# Reading a minibinder's interface with a YadA C-terminal domain-containing protein

The starting design is a 63-residue minibinder that lays one strand alongside a target strand and sets two helices against the neighboring surface. Its target is a YadA C-terminal domain-containing protein from Morganella.

Target sequence: MHLKKANITSNVATGNRKDIDQHTVKIEKNALDMLKNRQDLRGLENDLRETNERLDNGLAANAALNGLFQPYGIGKLNITAAMGGYNSTQAVAVGTGYRFNENIAMKTGVSYTGSNDVMYNMAVNLEW

Starting design: NPPPPSGDRTLTVPFTGSDPEEFRRNFARLLRLARIGDEYVKRGDPDRGAEAARAELARFLAQ

Structure prediction before any mutation:
Amino acid sequence: MHLKKANITSNVATGNRKDIDQHTVKIEKNALDMLKNRQDLRGLENDLRETNERLDNGLAANAALNGLFQPYGIGKLNITAAMGGYNSTQAVAVGTGYRFNENIAMKTGVSYTGSNDVMYNMAVNLEW
Amino acid sequence: NPPPPSGDRTLTVPFTGSDPEEFRRNFARLLRLARIGDEYVKRGDPDRGAEAARAELARFLAQ
């Protein structure tokens, strides 16, 4: 009777230890997965911040380009400059254009933000 | 005698980008638009110049 009871208690203790070991492995894997998820989340936050900055830079740069004047004098080059902004981002643009006649002019410009990104614009204008 | 101003009709064809190769290609396209328009102005037909510019723009947008 005592040997049978001791064998049953030893088998239960071994089963509990095996279950504890399996749970420990799962807890460690879950902790590692949580760490990876936190790292991935920080990466996504940085990517989103960079994407928002590029969007703001592009919109500010485009706003600055929209401020550039077309040439008014026939047969003359002009030089024109403007600033634009979007949210907290500002851009400057410089451009030049040429009016061929009363009906046709062309302009081009470049804009700069606080980053290394450069945006260009060009246009032809017909009036009749 | 110059004709009366007809100045209420206008068409502007803009391009925007950041790629130097794209800039070179689009500059050549705009020069062609300008030459086409100037040719029609020299012929006294600026309305056909505007149609030619719209046709070239439609070609760009179909790409």

The binder's strand pairs with the target from Tyr120 to Trp128. Its first helix covers target Tyr120, Met122, Val124 and Met106, and its second meets Trp128. Throughout, residues numbered 99 or above are the target's, and lower numbers are the binder's.

All structures and outcomes here come from computation, not measurement. Each candidate is made from, and compared with, the working design, the best one so far.

## p.Leu31Met

Leu31, in the first helix, rests against target Met106. What does methionine do here?

Prediction: The swap is expected to be harmless and is not kept. Met31 also meets Met106, so either greasy side chain seems to serve.

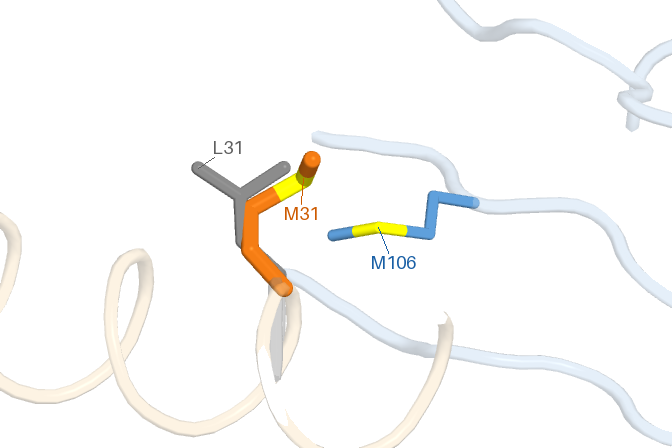
p.Leu31Met near Met106, with the old side chain gray, the new one orange and target residues blue. These views use one predicted model apiece and draw its polar contacts as dashes; the text counts only contacts that most of the models share.

## p.Pro14Ala

Pro14, in the strand, only grazes target Met122 and Ala123. How does alanine compare?

Prediction: This candidate is predicted to bind much more tightly and becomes the working design. Ala14 nestles against Ala123. Proline's ring restricts the backbone, so removing it probably lets the strand pair more comfortably.

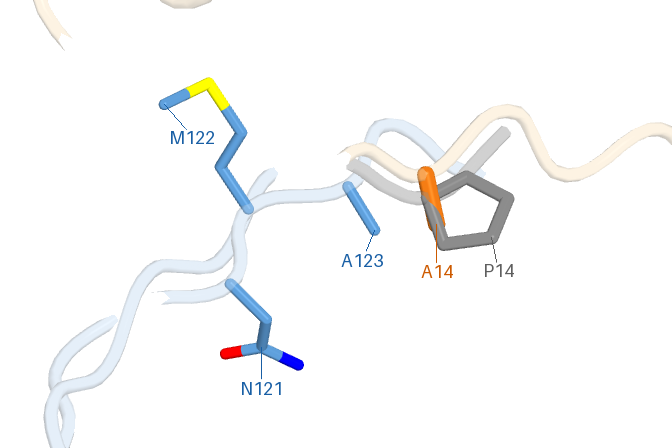
p.Pro14Ala with target Asn121, Met122 and Ala123.

## p.Pro4Ala and p.Gly17Ala

Loop residue Pro4 brushes target Glu102, while Gly17 forms a backbone hydrogen bond with Tyr120. What follows when both become alanine?

Prediction: The pair underperforms badly in silico. Ala4 has no lasting contact. Ala17 keeps its bond, but Glu22 and Asn26 lose theirs to Tyr120. The added methyl at 17 may disturb this corner, though neither swap is tested alone.

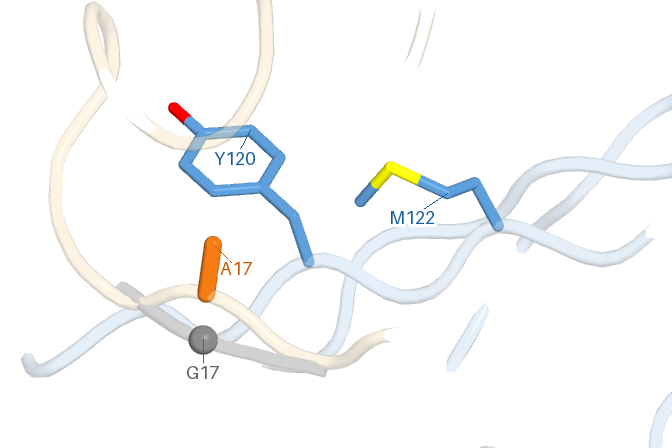
p.Gly17Ala with target Tyr120 and Met122.

## p.Glu22Gln

Glu22, in the first helix, lies against target Tyr120 and hydrogen-bonds to it. What happens with its neutral counterpart?

Prediction: The candidate is a poorer predicted binder. Gln22 leaves the target, and Asn26 also loses its bond to Tyr120. A carboxylate probably holds the tyrosine's hydroxyl better than an amide does.

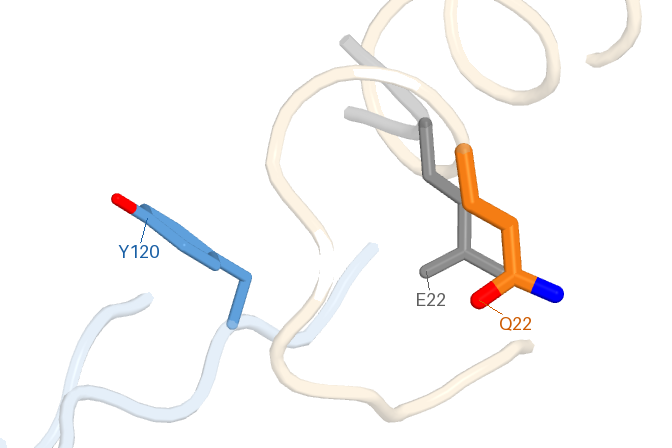
p.Glu22Gln with target Tyr120.

## p.Arg9Leu, p.Ala14Gly and p.Phe23Leu

Arg9 pairs with target Trp128 and leans on it, Ala14 meets Ala123, and Phe23 covers Tyr120 and Met122. How do three smaller residues fare?

Prediction: Together they are predicted to be very harmful. The binder has no reliable modelled position, so the loss cannot be traced to one swap.

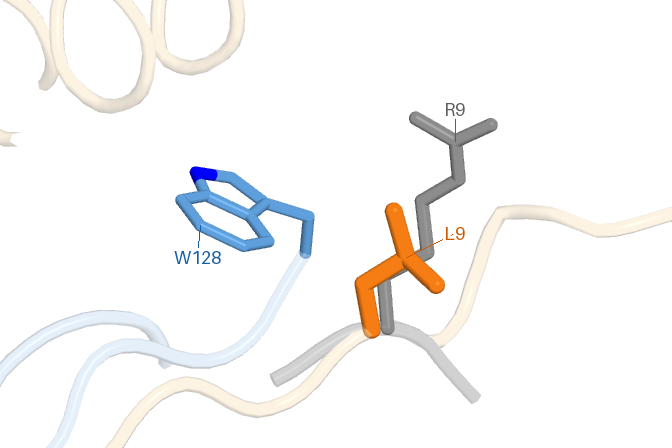
p.Arg9Leu with target Trp128.

## p.Leu31Tyr and p.Ala53Arg

Leu31 touches target Met106, while Ala53, in the second helix, has no regular partner. What do larger side chains bring?

Prediction: Binding is predicted to be much weaker. Tyr31 hardly reaches Met106, Arg53 finds no partner, and Gly7 and Asp47 lose hydrogen bonds to Trp128. Either bulky residue might shift the helices.

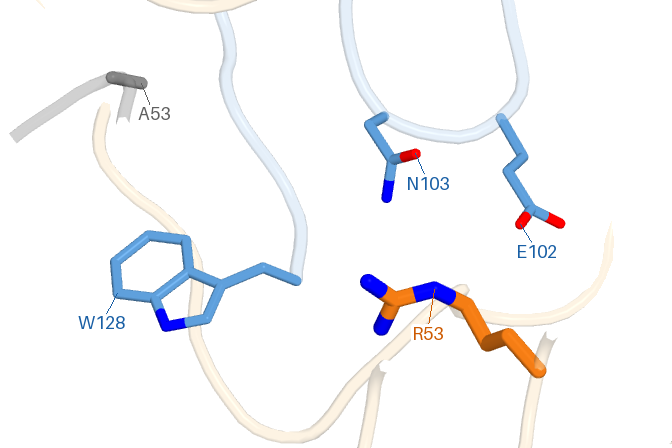
p.Ala53Arg with target Glu102, Asn103 and Trp128, the old binder overlaid on the new pose.

## p.Leu30Met and p.Asp38Asn

In the first helix, Leu30 sits among target Met106, Met122, Ala123 and Val124. Asp38 hydrogen-bonds to Asn101 and touches Ile104. Do these conservative swaps matter?

Prediction: The candidate outperforms the working design in silico and replaces it. Both residues keep the same partners, so the contacts do not explain the gain. Flexible methionine may fit the hydrophobic patch better, or losing a charge beside Ile104 may help.

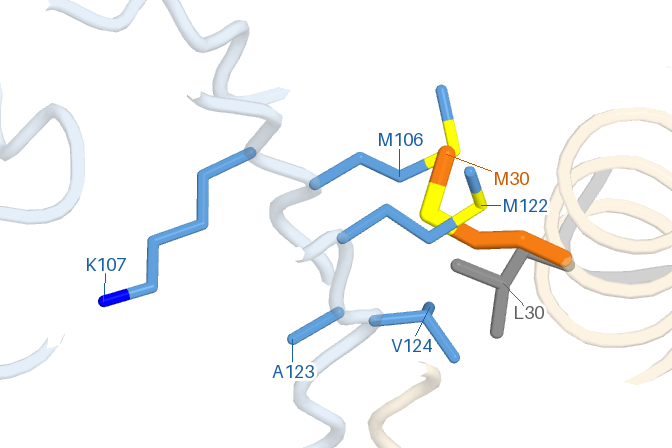
p.Leu30Met with target Met106, Met122, Ala123 and Val124.

## p.Leu11Met

Leu11 pairs through its backbone with target Leu126 and rests on Trp128. What does methionine change?

Prediction: Predicted binding is about the same, and Leu11 stays. Met11 preserves both interactions, suggesting some freedom in side-chain shape.

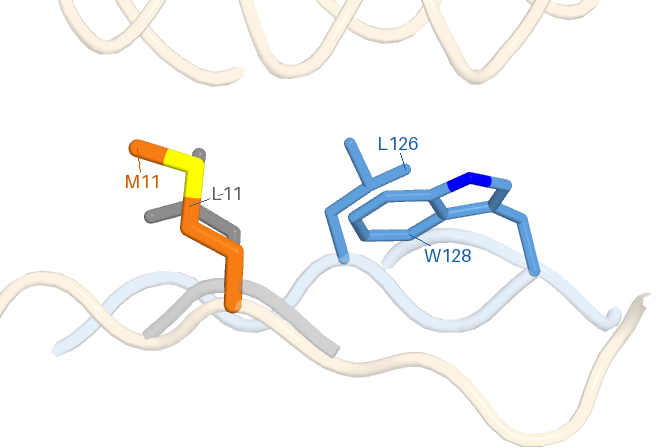
p.Leu11Met with target Leu126 and Trp128.

## p.Asn26Glu and p.Met30Leu

Asn26 hydrogen-bonds to target Tyr120 and touches Met122, while Met30 fills the adjacent hydrophobic patch. What comes of lengthening one and reverting the other?

Prediction: This is a far poorer predicted binder. Glu26 and Glu22 both miss Tyr120, and Leu30 lacks the Met106 contact, despite new contacts around the strand's end. Glutamate may be too long at 26, but the reversion could contribute.

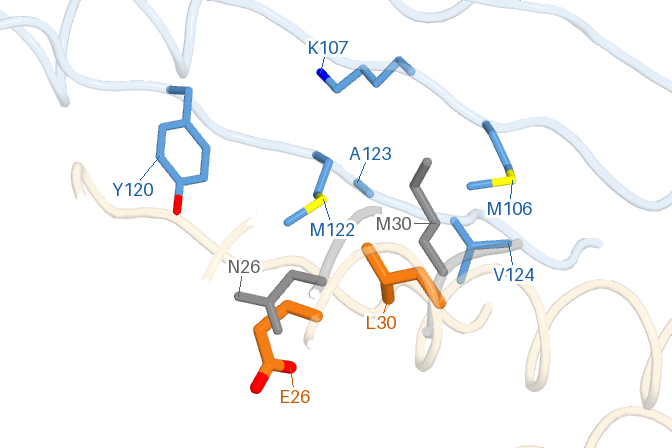
p.Asn26Glu and p.Met30Leu with target Met106, Tyr120, Met122 and Val124.

## p.Ser18Thr and p.Arg54Glu

Loop residue Ser18 skims target Val118 and Tyr120, and Arg54 makes no lasting target contact. What is the effect of an extra methyl and a reversed charge?

Prediction: The pair makes no clear difference in silico and is set aside. Thr18 reaches Met119 without evident benefit, and Glu54 stays off the interface.

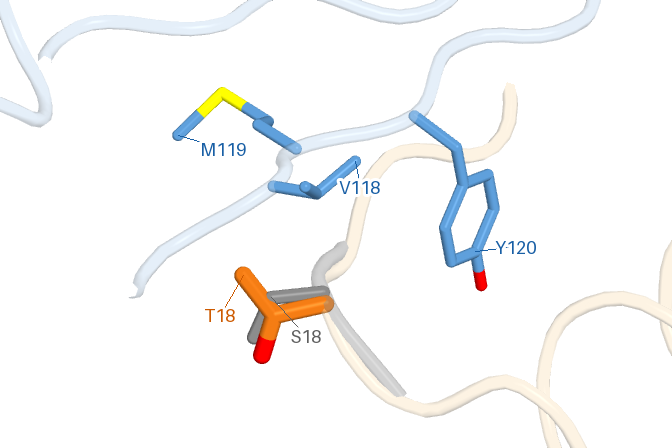
p.Ser18Thr with target Val118, Met119 and Tyr120.

## p.Arg9Val

Arg9 meets target Trp128 through both backbone and side chain. How does valine, a good strand former, do?

Prediction: The candidate is predicted to bind far more weakly, and its placement is uncertain. Arginine's long, charged side chain may lie across the indole ring in a way that neither valine nor the earlier leucine can.

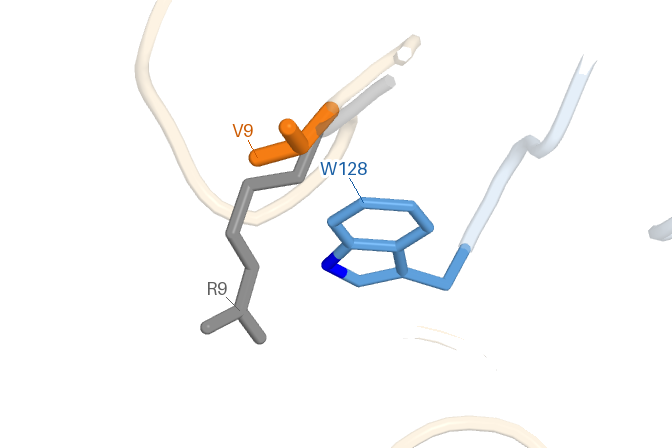
p.Arg9Val with target Trp128.

## p.Ser18Thr, p.Asn26Asp and p.Gly37Ala

Ser18 lightly touches target Val118 and Tyr120, Asn26 bonds to Tyr120 beside Met122, and Gly37 grazes Ile104. How do these three swaps combine?

Prediction: They are predicted to be helpful, and all enter the working design. Thr18 meets Met119, and Ala37 brushes Ile104 and Leu126. Asp26 both bonds to Tyr120 and lies against it, while Glu22 lets go. Aspartate may take over the carboxylate's role, and alanine may steady the helix, but neither effect is isolated.

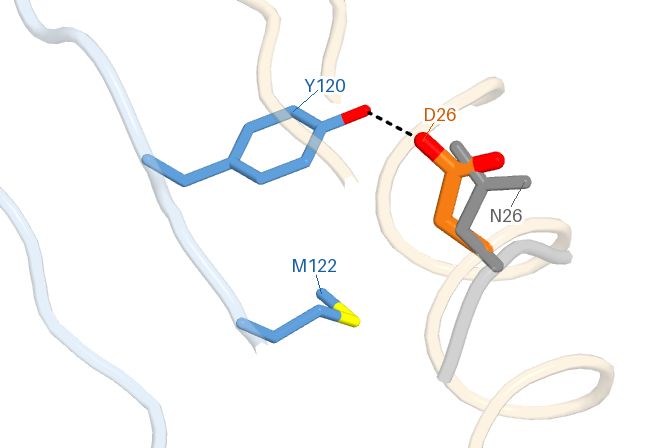
p.Asn26Asp with target Tyr120 and Met122.

## p.Thr18Ser, p.Asp26Glu and p.Ala37Arg

Thr18 touches target Met119, Asp26 holds Tyr120, and Ala37 sits near Ile104 and Leu126. What if the first shrinks and the others grow?

Prediction: The candidate underperforms severely in silico, with no dependable binding arrangement. Glutamate may again overshoot Tyr120, or arginine may crowd a hydrophobic spot.

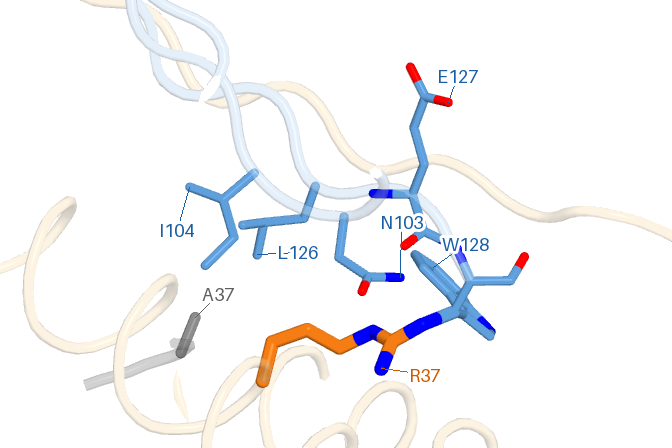
p.Ala37Arg with target Ile104, Leu126 and Trp128.

## p.Pro4Tyr and p.Leu11Val

Pro4 is in slight contact with target Glu102, and Leu11 pairs with Leu126 beside Trp128. How do tyrosine and valine compare?

Prediction: The swaps are predicted to be harmless and are not carried forward. Tyr4 reaches Arg99 and Glu102, and Val11 keeps leucine's partners, again suggesting a tolerant position.

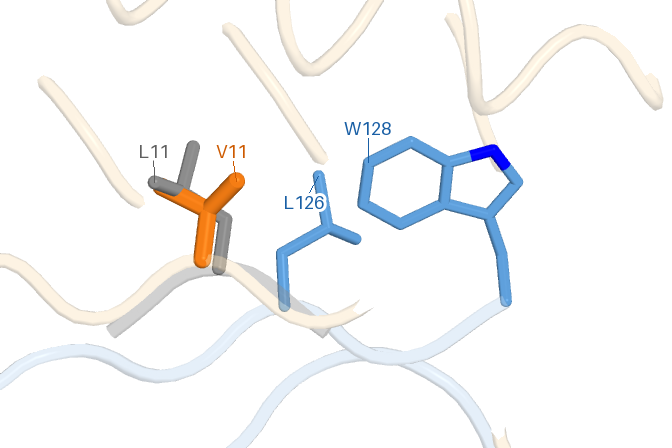
p.Leu11Val with target Leu126 and Trp128.

## p.Phe27Met and p.Ala34Thr

In the first helix, Phe27 rests on target Met122 and Ala34 on Met106. What does reshaping this face do?

Prediction: Modelled binding hardly changes, so the working design stands. Met27 still meets Met122. Thr34 adds Phe100 and Val124, but Leu33 loses Val124, perhaps making an even trade.

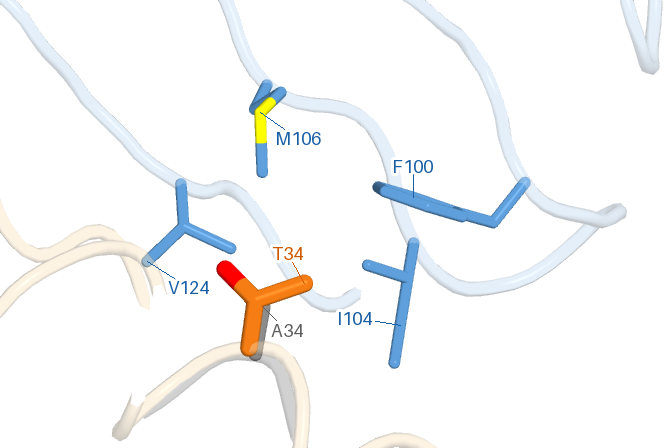
p.Ala34Thr with target Phe100, Met106 and Val124.

## p.Asp26Ser

Asp26 hydrogen-bonds to target Tyr120 and touches both it and Met122. What happens with a hydroxyl in place of the carboxylate?

Prediction: The swap is predicted to be harmful. Ser26 keeps only the Met122 contact. Serine is probably too short to hold Tyr120, which asparagine and aspartate both reach.

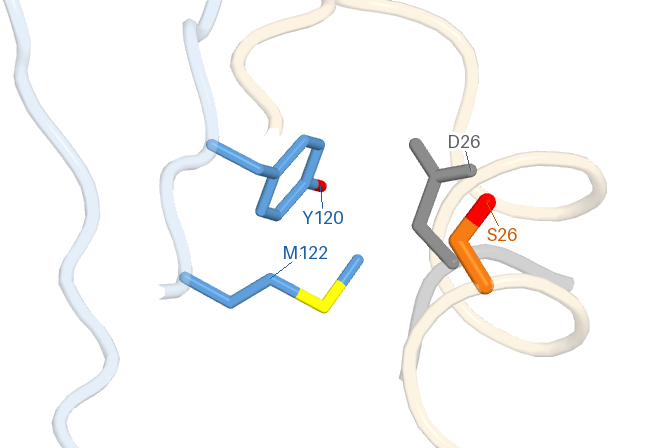
p.Asp26Ser with target Tyr120 and Met122.

## p.Ser6Phe

Ser6, in the opening loop, just brushes target Trp128. What does an aromatic ring do here?

Prediction: The candidate performs about equally in silico and is not adopted. Phe6 makes no persistent contact, probably because the loop does not hold it against the target.

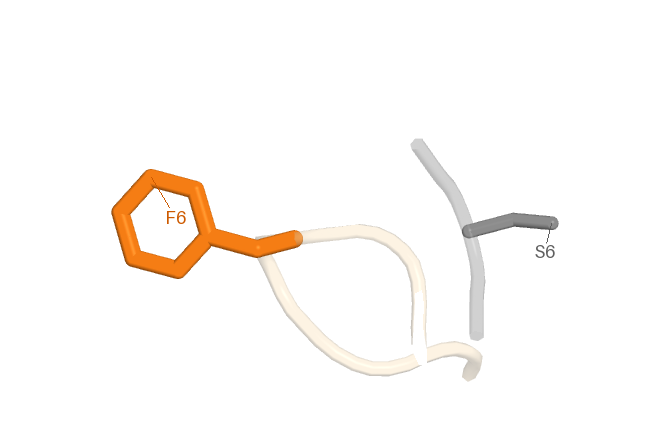
p.Ser6Phe, with the old binder overlaid on the new pose and no target residue near enough to draw.

## p.Ala14Phe, p.Gly17Phe and p.Asn38Tyr

Ala14 meets target Ala123, Gly17 pairs with Tyr120, and Asn38 bonds to Asn101 beside Ile104. What follows from three aromatic replacements?

Prediction: Far weaker binding is predicted, and the binder cannot be placed reliably. Crowding is plausible, though no single ring can be blamed.

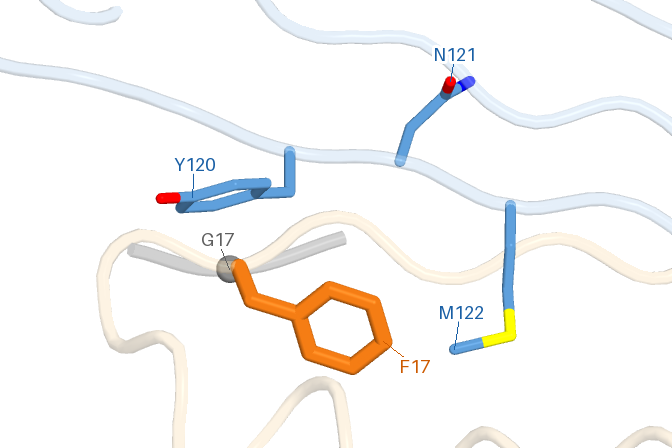
p.Gly17Phe with target Tyr120, Asn121 and Met122.

## What this target wants from a binder

The best design carries p.Pro14Ala, p.Ser18Thr, p.Asn26Asp, p.Leu30Met, p.Gly37Ala and p.Asp38Asn. It is a far better predicted binder than the start, with a confidently modelled interface.

Final design: NPPPPSGDRTLTVAFTGTDPEEFRRDFARMLRLARIANEYVKRGDPDRGAEAARAELARFLAQ

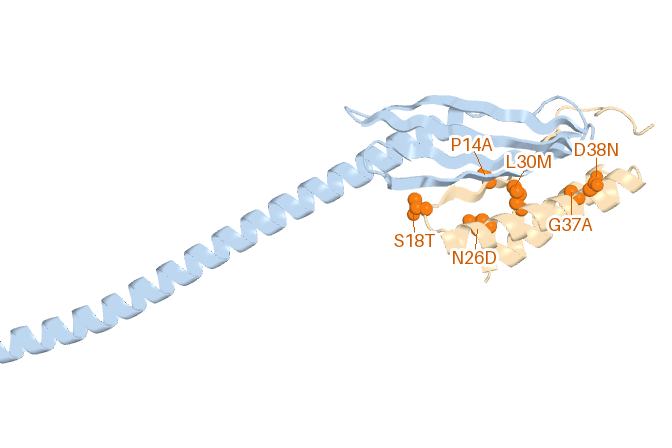
The final complex, with the target pale blue, the binder pale orange and side chains that differ from the start as orange spheres.

The predictions favor a binder strand paired with target Tyr120 through Trp128, with arginine at 9 against the tryptophan and alanine rather than proline at 14. Position 11 accepts several aliphatic side chains. Glycine is the safest choice at 17, although its replacements appear only in combinations.

On the first helix, they favor a hydrogen-bond partner for target Tyr120, with aspartate or asparagine at 26 offering suitable reach. Hydrophobic residues at 23, 27, 30 and 31 cover the patch around target Met106, Met122 and Val124. Met30 and Asn38, which bonds to target Asn101, are favored as a pair.

The predictions discourage valine at 9, serine at 26, and glutamine at 22 when 26 is asparagine. With less certainty, they also argue against glutamate at 26 and bulky residues at 14, 17, 31, 37 and 38. Aromatic additions to the opening loop bring no predicted gain.